Designing a minibinder against a HicA family toxin

The target is a type II toxin-antitoxin system HicA family toxin from Gammaproteobacteria.

Target sequence: MPTILLDQTNASLHTSKAAKRCEEVVKLLEGLGFQVRDGKCPGHKIYTHPGLPDFRSGSFNCEHGKNPQIKLAYISNILRVLSEHDSALRAYLER

Starting minibinder: QSEEEQQEELQVEFLTKNNDLMNDIIEELEKAGKSKKELKEFAKEAMKIADAYIDKDLQKAMKLYKKLVKKFDAKGLEKFKELLQ

This is the structural model for those sequences.
Amino acid sequence: MPTILLDQTNASLHTSKAAKRCEEVVKLLEGLGFQVRDGKCPGHKIYTHPGLPDFRSGSFNCEHGKNPQIKLAYISNILRVLSEHDSALRAYLER
Amino acid sequence: QSEEEQQEELQVEFLTKNNDLMNDIIEELEKAGKSKKELKEFAKEAMKIADAYIDKDLQKAMKLYKKLVKKFDAKGLEKFKELLQ
């Protein structure tokens, strides 16, 4: 059951890249055990994961305004991170 | 491999390298005694440059870069310039 969250997250990011809001992406990452925090300026997000020893950090920029959007390339970058660390994420989620 | 897939790979590669490079530059500026306000200004302008690159507006990205280096000096800024080209 825990690894179904990773499958659902990958599917959600693939199918609705252009429709994703920054808040939604943060929630998806946190659901996989990522810790997401603000960077030096508004809209900059930094994420880390305590269960991924080969992963230092990632980041993305949120647009301005209410319920800000996130550019497509940042979603693609997140999908690369999830794919690159797929086995470690599944092991973490099953612990 | 389609033209869109090649472009996406370049953007992802840029974002990966940019993330590491900006962390290094911000650390260098912090060690050089830059204030929290100055670090926020650098990060904000660096974010604008990255967004311009992602939007494929390389002319805007380079114009913003040139403005940034008039105010800030760090070892990684030359590498940042190369990344934009």

Every structure and change in binding described here comes from a computer model, and none is measured.

Round 1. Is D51T likely to strengthen binding? Prediction: no, it probably weakens it greatly. In the starting design, our first template, D51 on helix 2 hydrogen bonds to target Y74 and rests against target K71. With threonine, the model finds no reliable binding arrangement, so the new contacts are unknown. Threonine branches close to the backbone and may not reach far enough to replace aspartate. D51 stays.

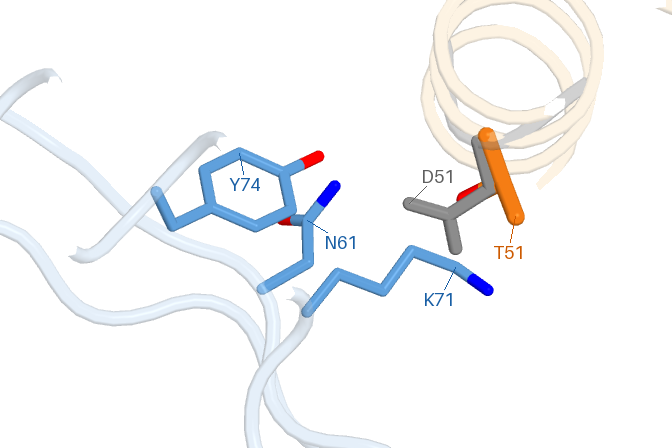
D51T laid onto the earlier design's pose near target N61, K71 and Y74, with the old side chain gray, the new one orange and target residues blue. Dashes in these pictures mark polar contacts in a single prediction; the text goes by what most predictions agree on, which may be fewer bonds.

Round 2. What is L64I likely to do to binding? Prediction: likely enhance it a great deal. Position 64, on helix 3, makes no lasting contact with the target as either residue. Elsewhere, binder N19 now meets target G58, while binder D51 touches target N61 and the backbone of binder M47 hydrogen bonds to it. The effect appears indirect, perhaps a shift in how the binder's helices sit together. This design becomes the template.

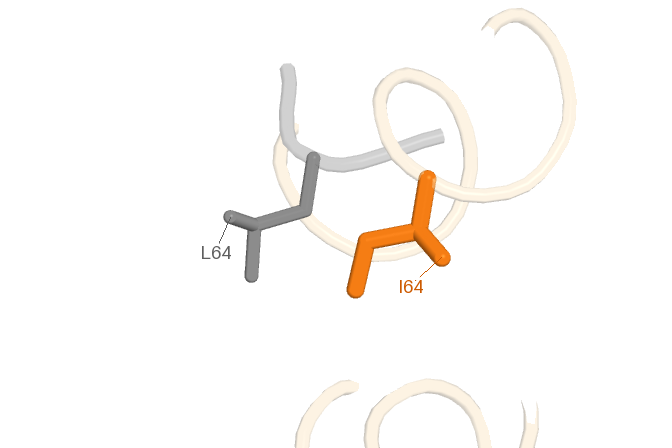
L64I, with no target residue close enough to be drawn.

Round 3. Would the binder bind better or worse after A43D? Prediction: better. On helix 2, A43 only rests against target K40. Aspartate lies against target K40, C41 and H44, hydrogen bonding to H44 and to the backbone of K40 and C41. Binder M47 also gains contact with target G43. A short carboxylate seems well suited to the hydrogen bond donors around this loop. The template now carries L64I and A43D.

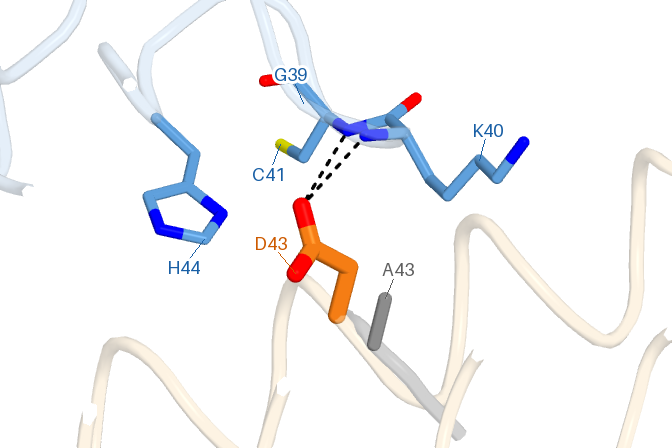
A43D beside target G39, K40, C41 and H44.

Round 4. Would T16S make the binder better? Prediction: probably not; it looks unchanged. T16, on helix 1, hydrogen bonds to target N77, whereas serine keeps a hydroxyl but only grazes that residue. The bond apparently contributes little, and the template keeps T16.

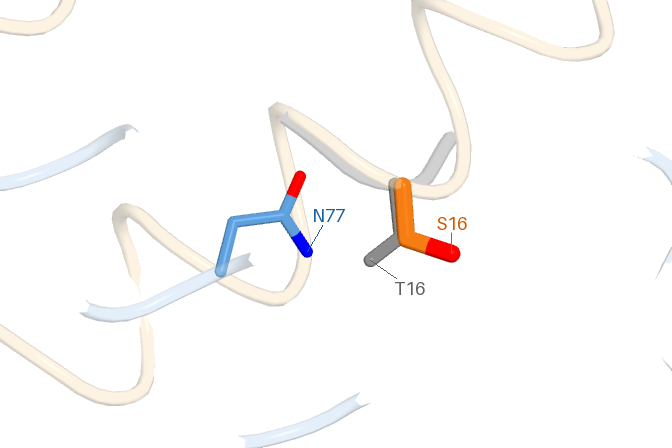
T16S beside target N77.

Round 5. Is binding gained or reduced with D43M? Prediction: reduced, by a wide margin. Methionine still lies against target K40 and H44, but aspartate's hydrogen bonds to the loop backbone and H44 are gone, as is its contact with target C41. Binder M47 also loses touch with target G43. This suggests that the site needs a polar partner and that hydrophobic bulk cannot stand in for one. D43 stays.

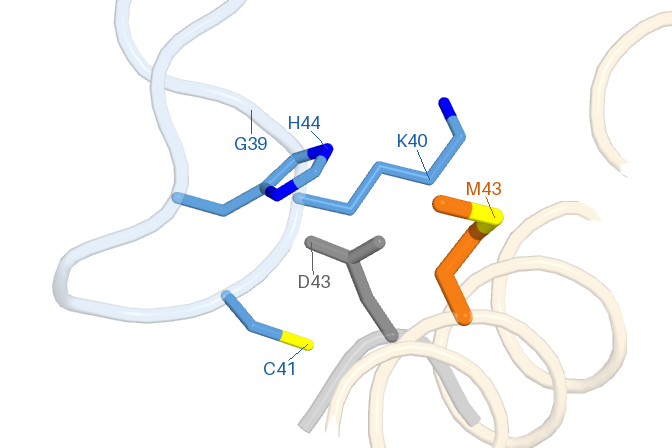
D43M beside target G39, K40, C41 and H44.

Round 6. Is K44E likely to strengthen binding? Prediction: no, it is probably neutral. Binder K44, on helix 2, leans on target C41, and glutamate does the same. Reversing the charge makes no clear difference, so the contact may rely on the carbon stem that both side chains share. The template is unchanged.

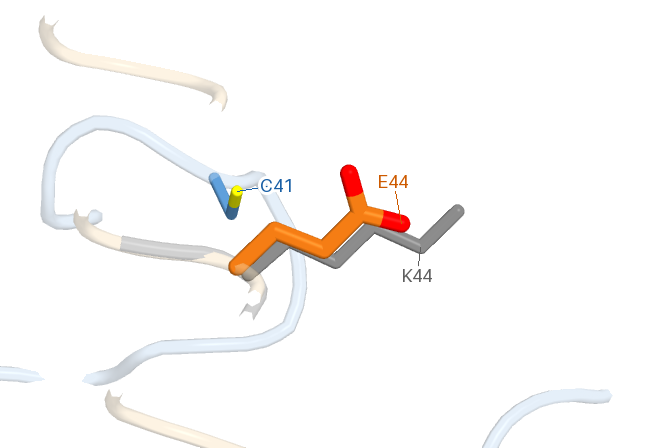
K44E beside target C41.

Round 7. What is K44M likely to do to binding? Prediction: likely nothing. Methionine offers a flexible, uncharged chain and touches target C41 just as lysine does. There seems to be no reward for making this spot more hydrophobic, and K44 stays.

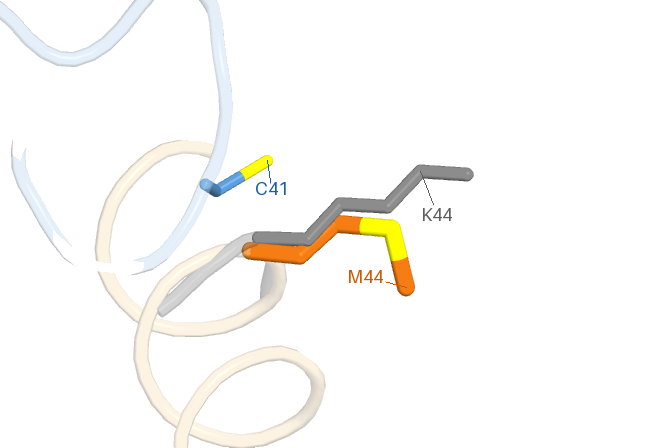
K44M beside target C41.

Round 8. Would the binder bind better or worse after K44R? Prediction: neither, it should be similar. Arginine keeps lysine's positive charge and its contact with target C41. Its larger head group can donate more hydrogen bonds, but it finds no new partner on the target. The substitution is not kept.

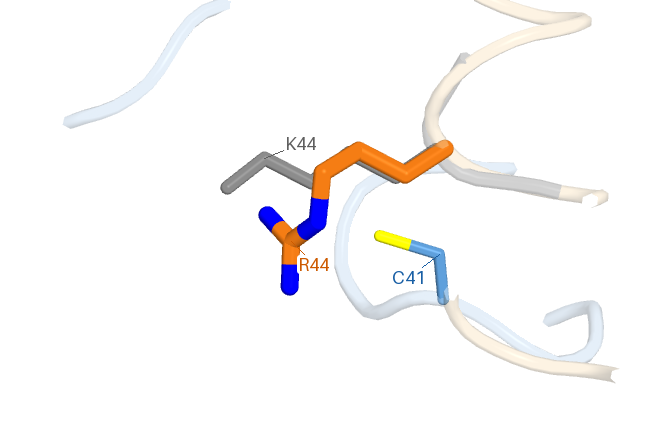
K44R beside target C41.

Round 9. Would I54T make the binder better? Prediction: probably not; it looks much the same. I54, on helix 2, nestles against target K71, A73 and Y74. The smaller, more polar threonine retains only the contact with A73. The other contacts seem dispensable at this position, though giving them up brings no benefit. I54 stays.

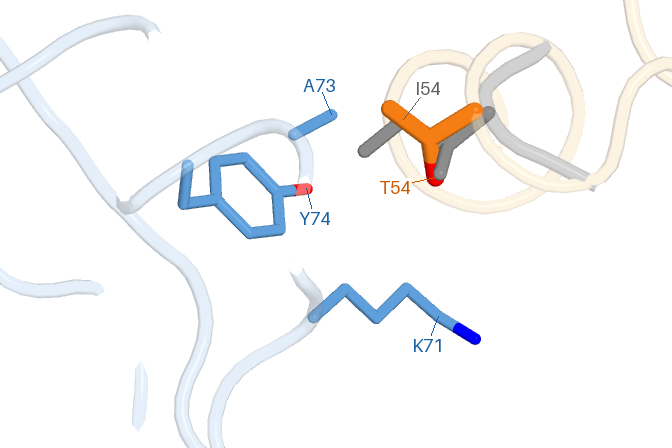
I54T beside target K71, A73 and Y74.

Round 10. Is binding gained or reduced with K44Q? Prediction: neither; it is essentially unchanged. Glutamine, polar but uncharged, takes over lysine's contact with target C41. Positive, negative, hydrophobic and neutral polar side chains all fare alike here, which suggests that any reasonably long chain can make this contact. The template keeps K44.

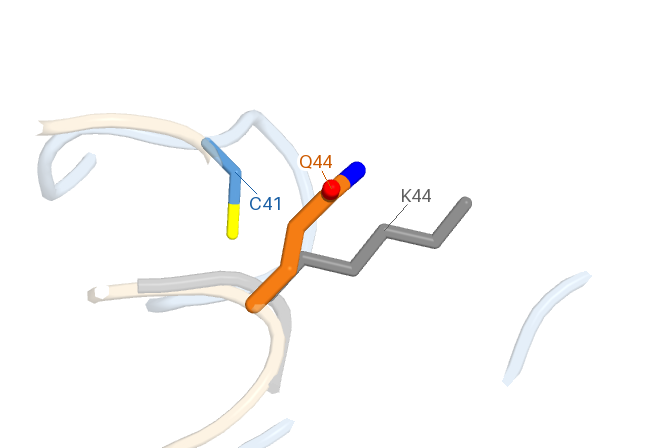
K44Q beside target C41.

Round 11. Is D20E likely to strengthen binding? Prediction: no, it probably has little effect. D20, on helix 1, rests against target R56. Glutamate carries the same charge on a longer chain but settles into no consistent contact with the target. The original contact is probably a minor one, and D20 stays.

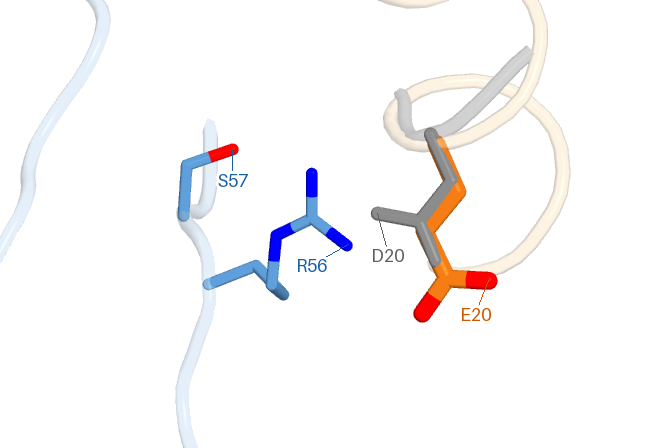
D20E near target R56 and S57.

Round 12. What is N23M likely to do to binding? Prediction: likely very little. N23, on helix 1, hydrogen bonds to target S57, while methionine merely brushes target I46, R56 and S57. Binder M47 also loses its contacts with target C41 and G43 and its backbone hydrogen bond to target N61. The contacts do not explain why these losses carry no clear cost. N23 is retained.

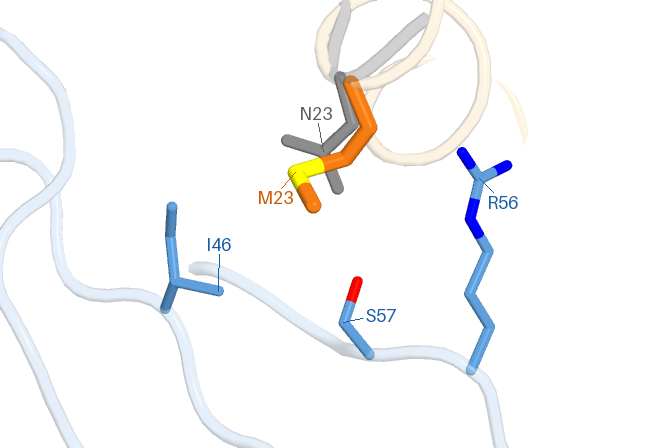
N23M near target I46, R56 and S57.

Round 13. Would the binder bind better or worse after E8F? Prediction: worse, apparently. E8, early in helix 1, lies against target S76 and hydrogen bonds to it. Phenylalanine spreads across target L72, A73 and S76 but cannot make that bond, and binder Q11 loses its contact with target A73. The ring's broader footprint seems a poor trade for the polar interaction. E8 stays.

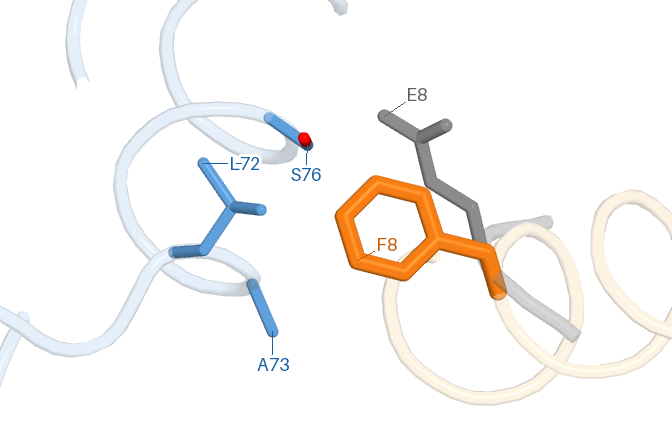
E8F beside target L72, A73 and S76.

Round 14. Would D51N make the binder better? Prediction: probably not; it looks about equal. In the current template, D51 hydrogen bonds to target N61 and Y74 and sits against target N61 and K71. Asparagine preserves the hydrogen bonds and the K71 contact, though it fits less closely against N61. Set beside D51T, this suggests that shape and hydrogen bonding reach matter more here than negative charge. The template keeps D51.

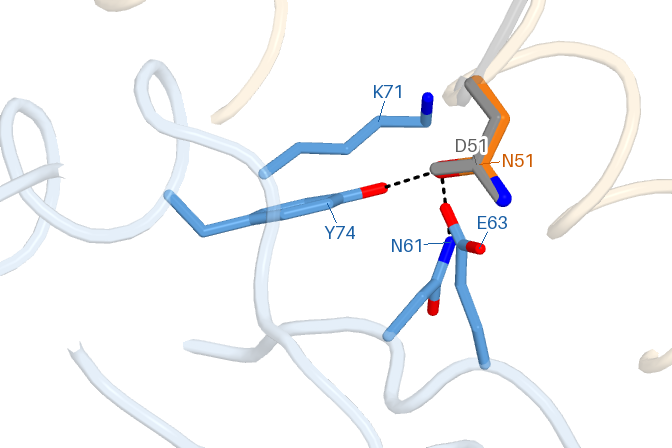
D51N near target N61, E63, K71 and Y74.

Round 15. Is binding gained or reduced with N19Y? Prediction: neither; it stays about level. N19, on helix 1, hydrogen bonds to target S57, including its backbone, and to target S59, while touching target G58. Tyrosine instead lies against target H44 and S59 and hydrogen bonds to target N61. Binder N23 loses its bond to target S57, and binder D51 its close fit against target N61. The new interactions may roughly offset those lost. N19 stays.

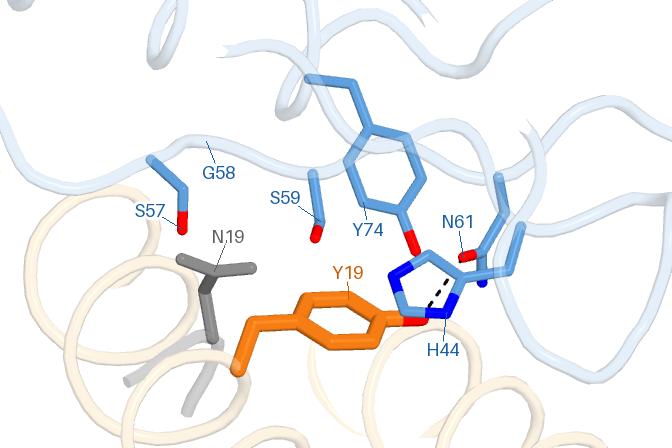
N19Y among target H44, S57, G58, S59, N61 and Y74.

Round 16. Is L15S likely to strengthen binding? Prediction: no, it probably weakens it severely. L15, on helix 1, fits against target A73, Y74 and N77, whereas serine only skims N77. Binder E8 also loses its hold on target S76, and binder Q11 on target A73. New hydrogen bonds, from binder D20 to target S57 and from the backbone of binder D51 to target Y74, do not make up the difference. Leucine's hydrophobic bulk likely anchors this stretch against the target helix, and it is retained.

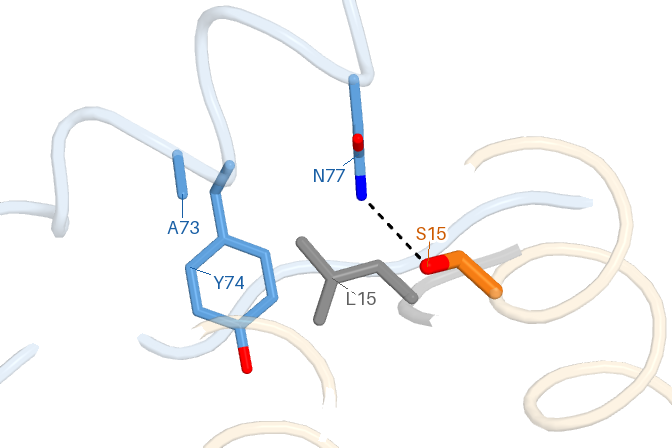
L15S beside target A73, Y74 and N77.

Round 17. What is K40L, in the binder, likely to do to binding? Prediction: likely nothing. The binder's K40, on helix 2, makes only glancing contact with the target's K40, C41 and P42. Leucine just brushes target K40. The position seems too peripheral for the change from charged to hydrophobic to matter, and the template is unchanged.

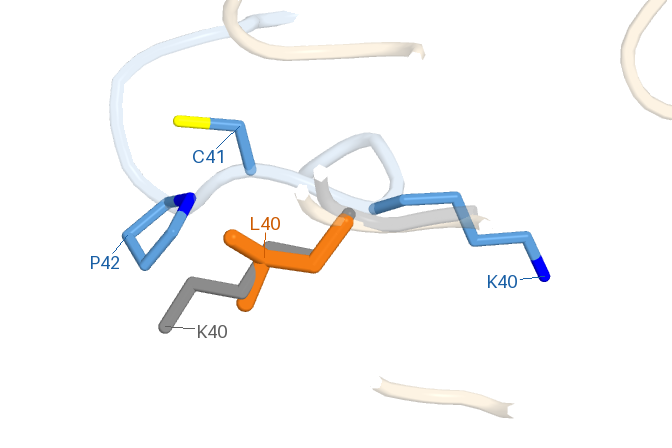
Binder K40L near target K40, C41 and P42.

Round 18. Would the binder bind better or worse after E8P? Prediction: worse, it appears. Glutamate's hydrogen bond and close fit with target S76 disappear, and proline makes no persistent contact of its own. Proline may also disturb helix 1, but losing the bond to S76 is what it has in common with phenylalanine at this position. E8 stays.

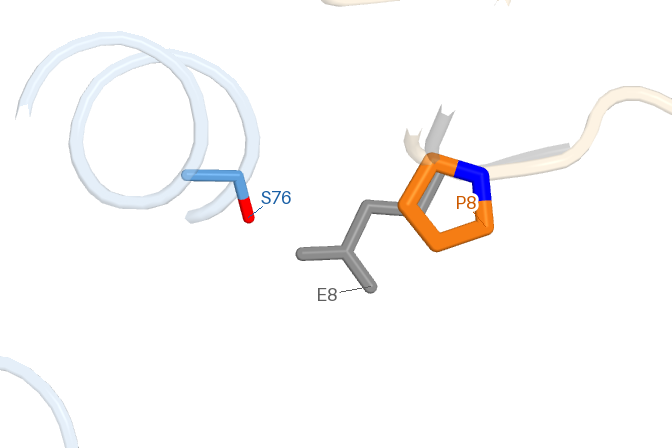
E8P near target S76.

The best design overall carries L64I and A43D, and it is predicted to bind far better than the starting design, with a confidently modelled interface.

Final sequence: QSEEEQQEELQVEFLTKNNDLMNDIIEELEKAGKSKKELKEFDKEAMKIADAYIDKDLQKAMKIYKKLVKKFDAKGLEKFKELLQ

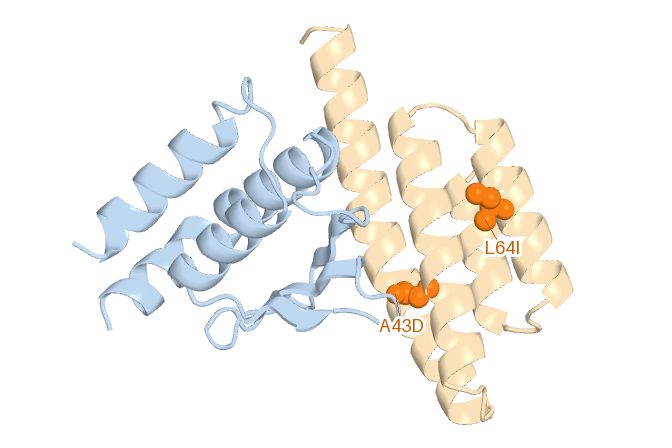
The whole final complex, with the target pale blue, the binder pale orange and the side chains that differ from the start as orange spheres.

So what does this target want from a binder? Along the target helix, the predictions favor a hydrophobic side chain such as binder L15 against target A73, Y74 and N77, with binder E8 hydrogen bonding to target S76. At the target's K40 and C41 loop and neighboring H44, they favor a short hydrogen bond acceptor, binder D43. Binder position 51 suits aspartate or asparagine, either of which can bridge target N61 and Y74. Away from the interface, isoleucine is strongly favored over leucine at binder position 64.

The modelled interface also has binder V12 against the target helix, binder M47 against target C41, G43, H44 and N61, and salt bridges from binder D24, E30 and D55 to target R56, K40 and K71, respectively. No round varies these, so their importance is untested. Binder positions 16, 19, 20, 23, 40, 44 and 54 tolerate the substitutions tried, without a predicted gain.

The changes to avoid, going by these predictions, are shrinking binder L15 to serine, putting threonine at 51, and trading the hydrogen bonding carboxylates for methionine at 43 or for phenylalanine or proline at 8.